Nanobody mutations at a helix and loop site on PuuR

A serine in a loop just ahead of a helix lay at the heart of the site examined here on PuuR, a DNA-binding transcriptional repressor from Eubacteriales. The binder was a nanobody (VHH), numbered sequentially along its chain. All structures were computed, and each change in binding reflected a model's assessment of the predicted interface, not a measurement.

Target sequence, possibly a single domain: MIGKTLRDLRRKKGLSLRRLARETDLSHGFICDIEHGRCKPSIATLIVLANYFEVKPEFFLNTTVVNSDHKPELTGTDGQ

Starting nanobody: QVQLQESGGGLVQPGGSLRLSCAASGRTLSEYATSWFRQAPGKEREFVAVALWSRGLIFYADSVQGRFTVSRDDAKNTVYLQMNSLKPEDTAVYYCAIDTSEINRYPSIYWGQGTQVTVSA

Here is the predicted structure of the unmutated complex.
């Protein structure tokens, strides 16, 4: 989900993975993994990316953090 | 190991203010991304605010921009959400969350238990 969005943002600016990694001080391999859906980025990574692309971080955070591996329960009995 | 405890919720009239607290043990909050989310009845949990203190980056959801402010007290290892000009649509359970993972890492997110905020016309 976030991977497609990240790729679209990167391509809109005409950036290679290496250049994006260099300009955000992120790992090239990690960005590649995010774009291909192989991993989820930390909140810190998401904020750095949102800041770089000048987009609203709530777009990334609602889709990534809310649906994370450790999903909080308000009223459910699902394990934690 | 991180434990989070929210407090400060309650019943307030429209236009009122509340300050939520999120106290942590085990880890220094200012070293990590700290965030606030909220969940209204029948809705999905949604982003409210986030601070990446190490980078000085703070963001708010559009619905709360200009009304809510995050801050911290390092001596108490506590993060605050100051909520001003409250509206009925701000009614929700508010959660703080911390991601103990650094940049270029998988997330390791810890959630508090939540504190109820009710804005009643």

The serine, target S42, belonged to a loop running from C39, and the nanobody's CDR3 lay along this loop and reached L26, S27 and F30. The adjoining helix presented I43, A44, I47 and V48 to the CDRs, while the framework covered target residues from K56 to V66. Each round was compared with the template, the best design up to that point.

1. The first mutation was P107M in CDR3, where proline had rested on target K40, P41 and S42. It was predicted to improve binding and entered the template. Methionine kept these contacts, reached V65 and formed a backbone-to-backbone hydrogen bond with K40, although binder I109 lost its packing on I43 and V65. The gain probably came from a longer nonpolar side chain and a backbone NH, which proline lacks.

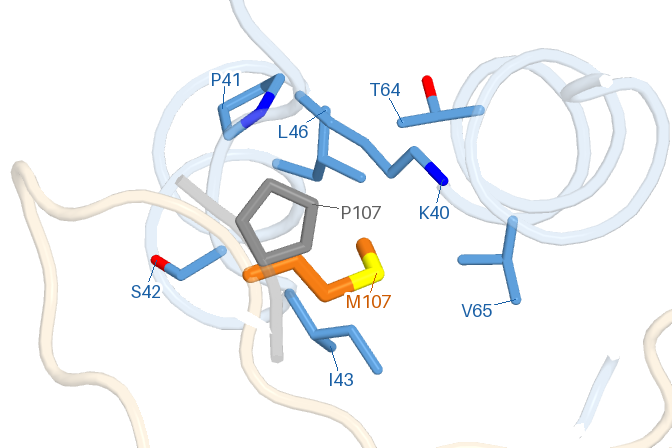
P107M beside target K40, P41, S42 and V65, with the old side chain gray, the new one orange and target residues blue. Here and below, any dashes link polar atoms that lie close in one sampled model; the description keeps to bonds found in a majority of the models.

2. Y106W enlarged the neighboring CDR3 residue, a tyrosine lying against target F30 and C39. The change was predicted to be neutral and was not kept. Tryptophan touched the same residues, so the larger ring appeared to add nothing useful.

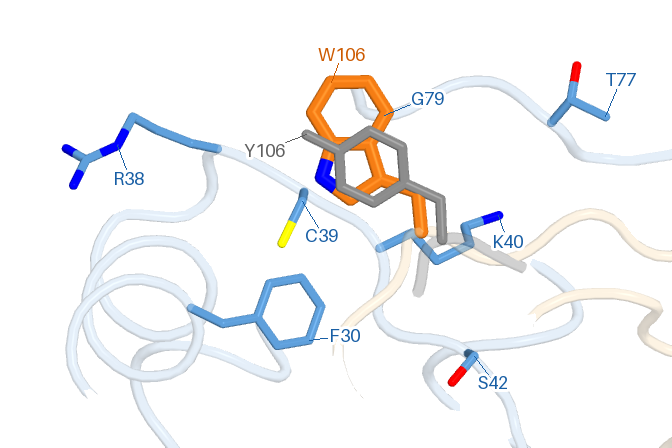
Y106W with target F30, R38, C39 and K40.

3. Y106P replaced the same tyrosine, on target F30 and C39, with a small nonaromatic ring. This was computed to be favorable and was carried forward. Proline had the same partners, so the contacts did not explain the gain. It may have held CDR3 in a shape suited to the target loop.

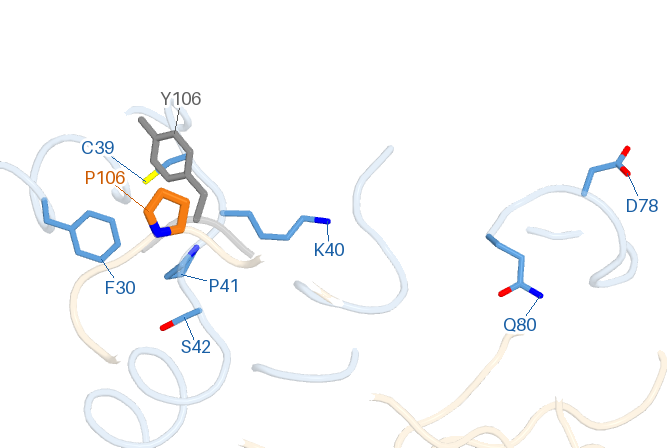
Y106P with target F30, C39, K40 and P41.

4. I103P + M107A altered two CDR3 positions. I103 had packed against target L26 and V48, and M107 against K40, P41, S42 and V65. The pair was predicted to impair binding severely and was discarded. P103 had no lasting contact, A107 retained only the backbone bond to K40, and binder R105 lost its hydrogen bonds to S42. Lost nonpolar packing and a disturbed loop were both plausible causes, but this round could not separate the mutations.

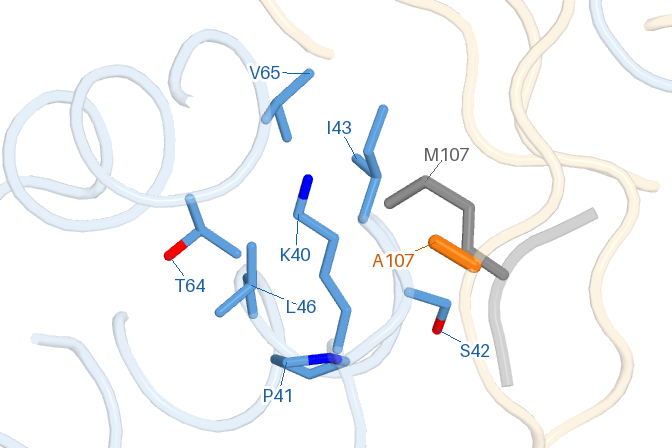
M107A with target K40, P41, S42 and V65.

5. R105L changed a CDR3 arginine that had hydrogen-bonded to target S42 through its backbone. The variant was less likely to bind, by the model, and the template stood. Leucine preserved those bonds, and the only loss was a distant contact between binder A61 and target E58. The local contacts offered no explanation.

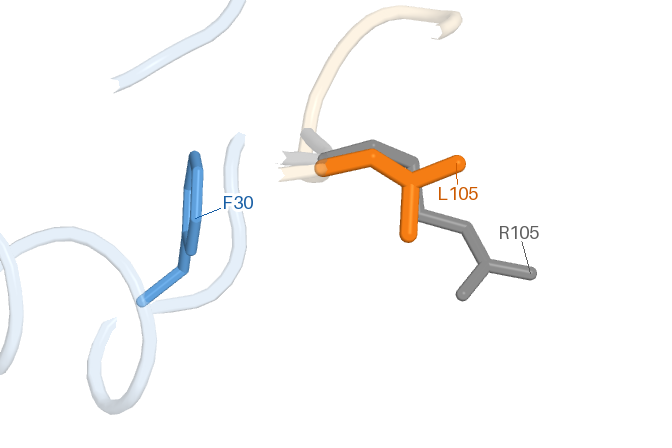
R105L near target F30.

6. N104Q + M107S came next. Binder N104 had touched target L26 and S27, bonding to the backbone of S27 and, through its own backbone, to T45, while M107 spanned K40 to S42 and V65. The combination was predicted to be strongly deleterious and was dropped. Glutamine bonded to the backbones of D25 and S27 and still touched L26, but lost the bond to T45. Serine contacted only K40, and bonds from binder E102 and R105 to S42 were lost. Either mutation could have loosened the fit of CDR3.

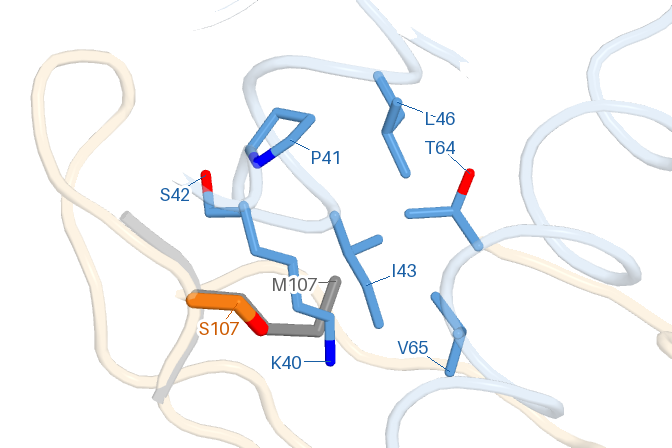
M107S with target K40, P41, S42 and V65.

7. I103P was then made alone, removing the isoleucine that lay on target L26 and V48. It was expected to hurt binding greatly and was rejected. Proline only grazed L26, S42 and T45, and backbone hydrogen bonds from binder E102 and R105 to S42, and from N104 to T45, disappeared. The isoleucine thus seemed to anchor its neighbors. This mutation was enough to produce a large loss like that of round 4, leaving the effect of M107A unknown.

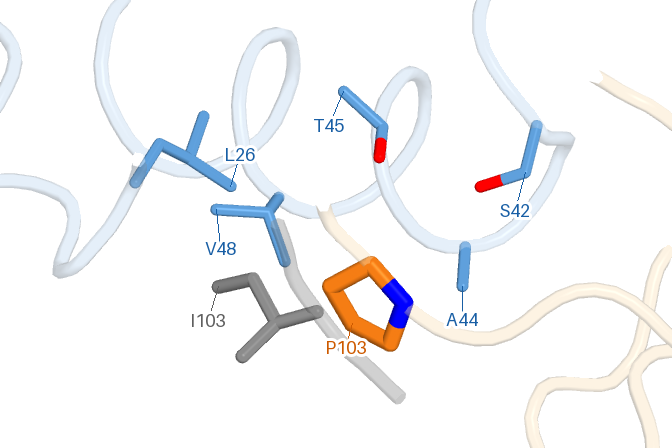
I103P with target L26, S42, T45 and V48.

8. M107W put a bulky aromatic group in place of the methionine that covered target K40, P41, S42 and V65. It was computed to be highly unfavorable, and methionine stayed. Tryptophan kept its backbone bond and packing with K40 but lost the other partners, while binder E102 and N104 lost their bonds to S42 and T45. The rigid ring probably could not settle where the slender, flexible methionine had.

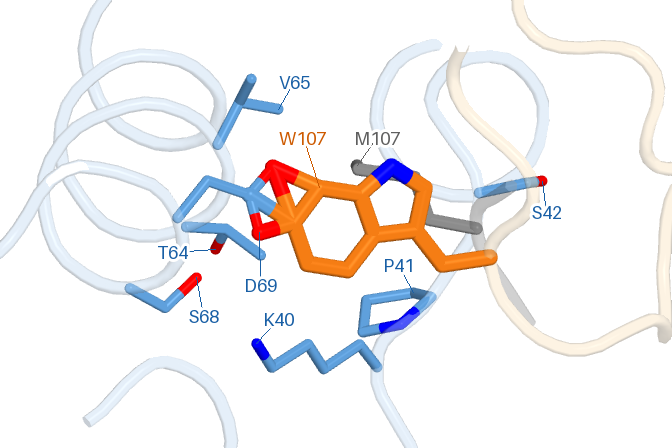
M107W with target K40, P41, S42 and V65.

9. V50S introduced a hydroxyl into CDR2, where valine had packed against target I47 and L61. The mutation was predicted to impair binding and was set aside. Serine made only glancing contact with I43, I47 and L61. A small polar group was presumably a poor partner for these aliphatic side chains, which offered it no hydrogen bond.

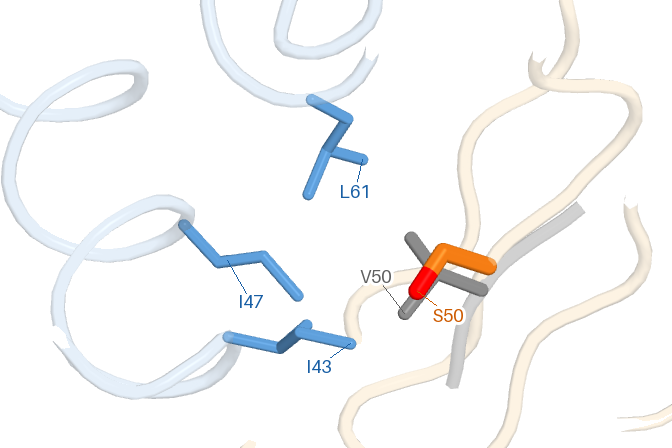
V50S with target I43, I47 and L61.

10. S35W enlarged a serine at the end of CDR1 that had only brushed target I43. By the model, this design was less likely to bind, and it was not retained. Tryptophan packed against I43, L61 and V65, but the nanobody shifted on the target and framework F37 lost V65 and V66. The ring apparently needed more room than the interface allowed, gaining its contacts at the expense of others.

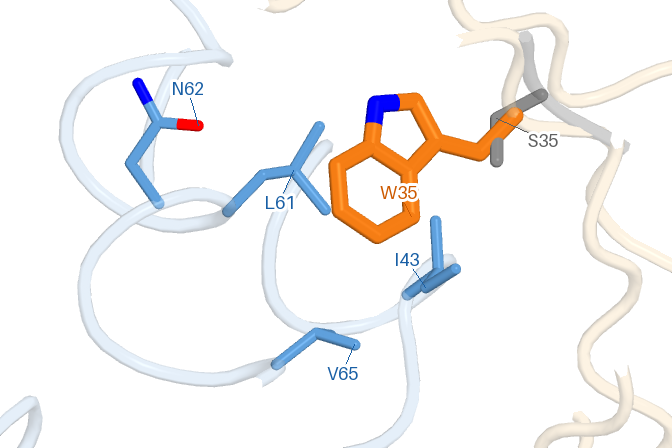
S35W with target I43, L61, N62 and V65, the old binder superposed on the new pose.

11. R105Y returned to the arginine whose backbone bonded to target S42. The predicted effect was neutral, so the template kept arginine. Tyrosine maintained the bonds, though binder N104 no longer packed on S27. A positive charge therefore seemed dispensable here. Why tyrosine was tolerated and leucine was not remained unclear, since all three residues bonded alike.

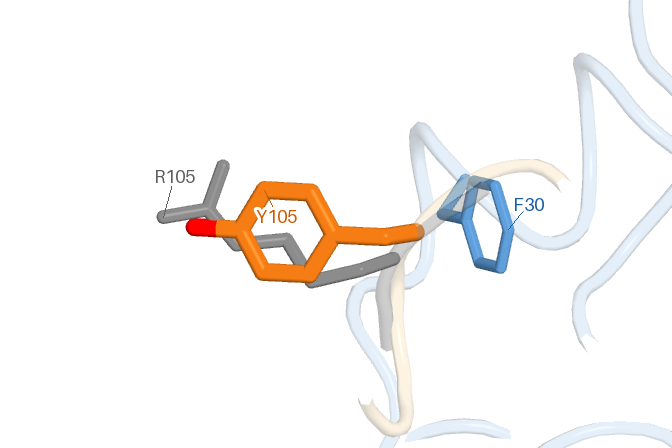
R105Y near target F30.

12. L52W + E102V combined mutations in CDR2 and CDR3. L52 had lain on target A44 and I47, and E102 had bonded to S42 through its backbone. Together they were predicted to be beneficial, and both joined the template. Tryptophan extended the packing to V48, while valine kept the backbone bond, which required no acidic side chain. Wider coverage of the nonpolar helix face was a plausible reason, although neither mutation was tested alone.

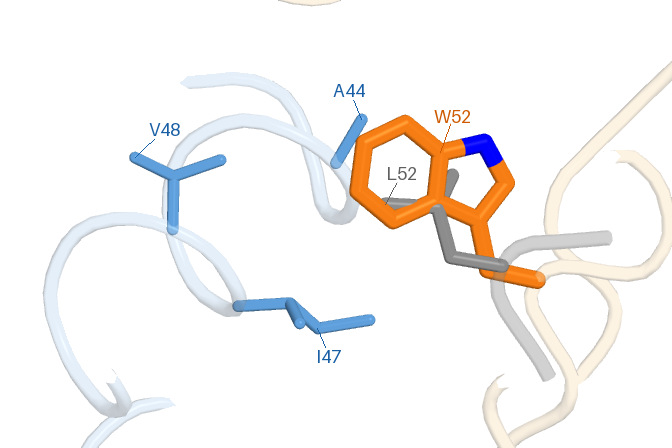
L52W with target A44, I47 and V48.

13. S35H placed histidine at the CDR1 position where serine lightly touched target I43. It was expected to hurt binding severely and was discarded. The model could not place this variant reliably, so no new contacts could be assigned. Taken with S35W, the result suggested too little space for a ring, with histidine's polarity perhaps an added burden in nonpolar surroundings.

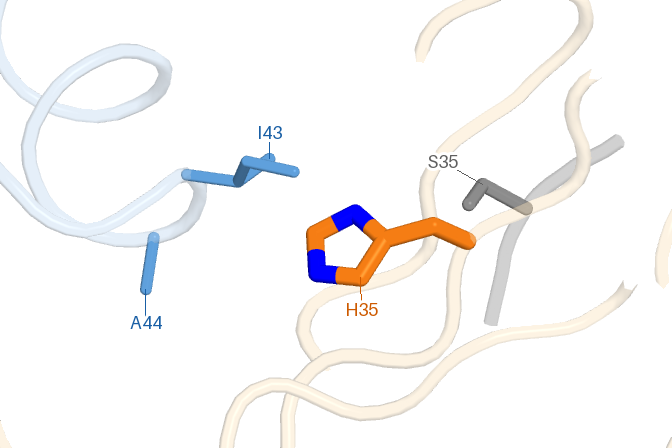
S35H with target I43 and A44.

14. N104G + M107S shortened two CDR3 side chains. N104 had engaged target L26, S27 and T45, and M107 had covered K40 to S42 and V65. The pair was computed to be very unfavorable and was not adopted. Only backbone bonds remained at these positions, from G104 to T45 and from S107 to K40, and binder I103 lost L26. Backbone bonding apparently could not make up for the missing side chains. As in round 6, the share due to M107S was unresolved.

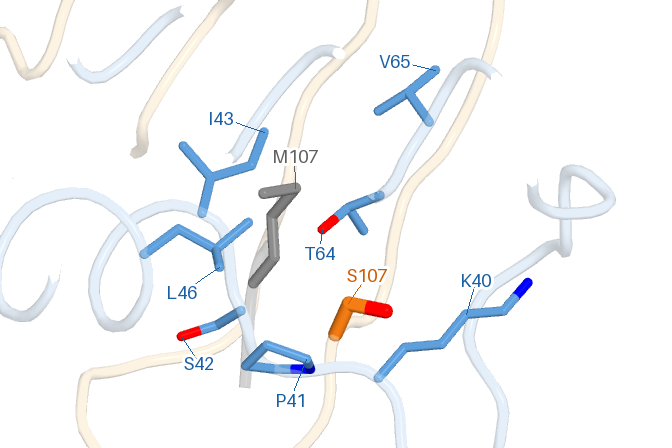
M107S with target K40, P41, S42 and V65.

15. E31K + A33V changed CDR1, where E31 had no persistent target contact and A33 touched target I43. The design was more likely to bind, by the model, and became the template. Valine reached A44 as well as I43, whereas lysine also stayed clear of the target. A modest increase in nonpolar bulk may have filled space against the helix, but an indirect effect of the charge reversal could not be excluded.

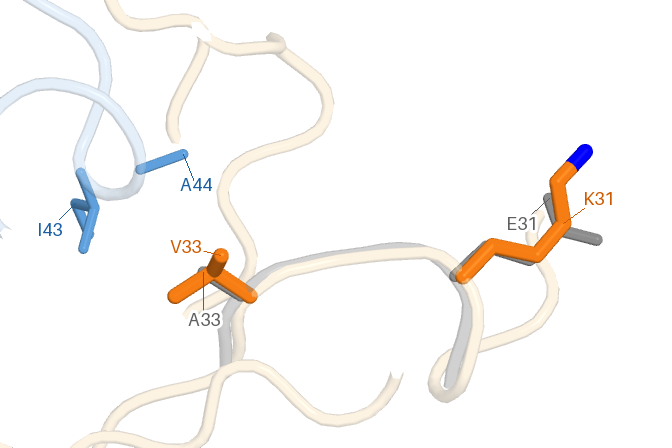
E31K + A33V with target I43 and A44.

16. I103G removed the CDR3 side chain that by now packed against target A44 and V48. This was predicted to be deleterious, and isoleucine was retained. Glycine scarcely reached T45, and backbone bonds from binder V102 and R105 to S42, and from N104 to T45, were lost. Both flexible glycine and rigid proline had disrupted the same bonds, which pointed to isoleucine's packing as a support for the loop.

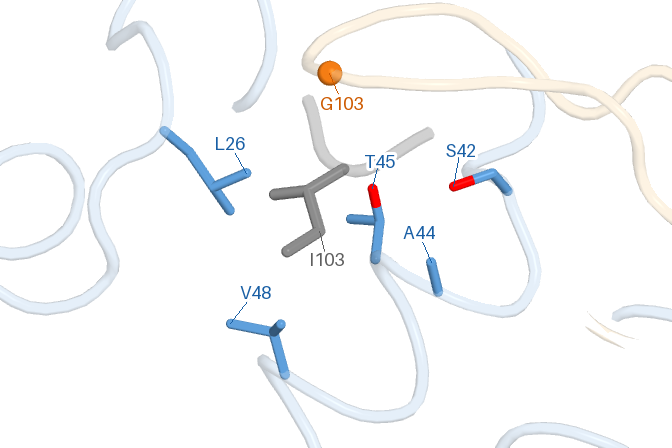
I103G with target S42, A44, T45 and V48.

The best design overall was that of round 15, carrying E31K + A33V + L52W + E102V + Y106P + P107M. It was predicted to bind far better than the starting nanobody, and its interface was modelled with confidence.

Its sequence: QVQLQESGGGLVQPGGSLRLSCAASGRTLSKYVTSWFRQAPGKEREFVAVAWWSRGLIFYADSVQGRFTVSRDDAKNTVYLQMNSLKPEDTAVYYCAIDTSVINRPMSIYWGQGTQVTVSA

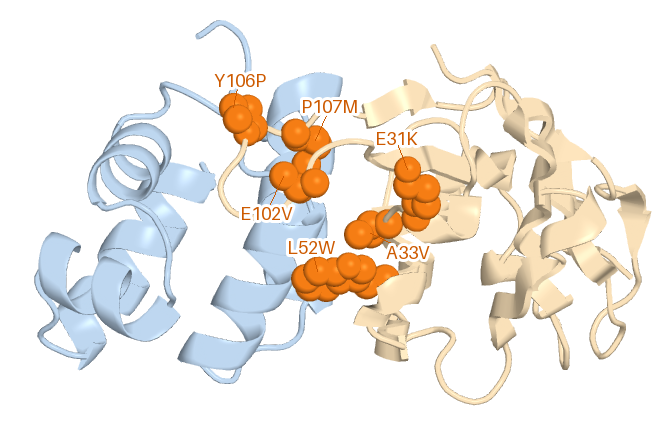
The final complex, with the target pale blue, the binder pale orange and side chains that differ from the start as orange spheres.

Against this target, the predictions favored a CDR3 whose backbone bonded to K40, S42 and T45, supported by well-fitted side chains. These were isoleucine at binder position 103 against A44 and V48, proline at 106 against F30 and C39, and flexible methionine at 107 reaching V65. Asparagine at 104 bonded to S27, although it was only ever replaced alongside M107, and position 105 accepted arginine or tyrosine.

Over target I43, A44, I47, V48 and L61, the predictions favored nonpolar cover from V50 and, on the evidence of paired mutations, V33 and W52, with position 35 left small. Binder F37, F47, F59 and W111 supplied aromatic packing, D99 bonded to the backbone of I43, and D62 formed a salt bridge with K56, but none of these was varied. The changes to avoid, by the model, were rings at 35, serine at 50, proline or glycine at 103, leucine at 105 and tryptophan at 107.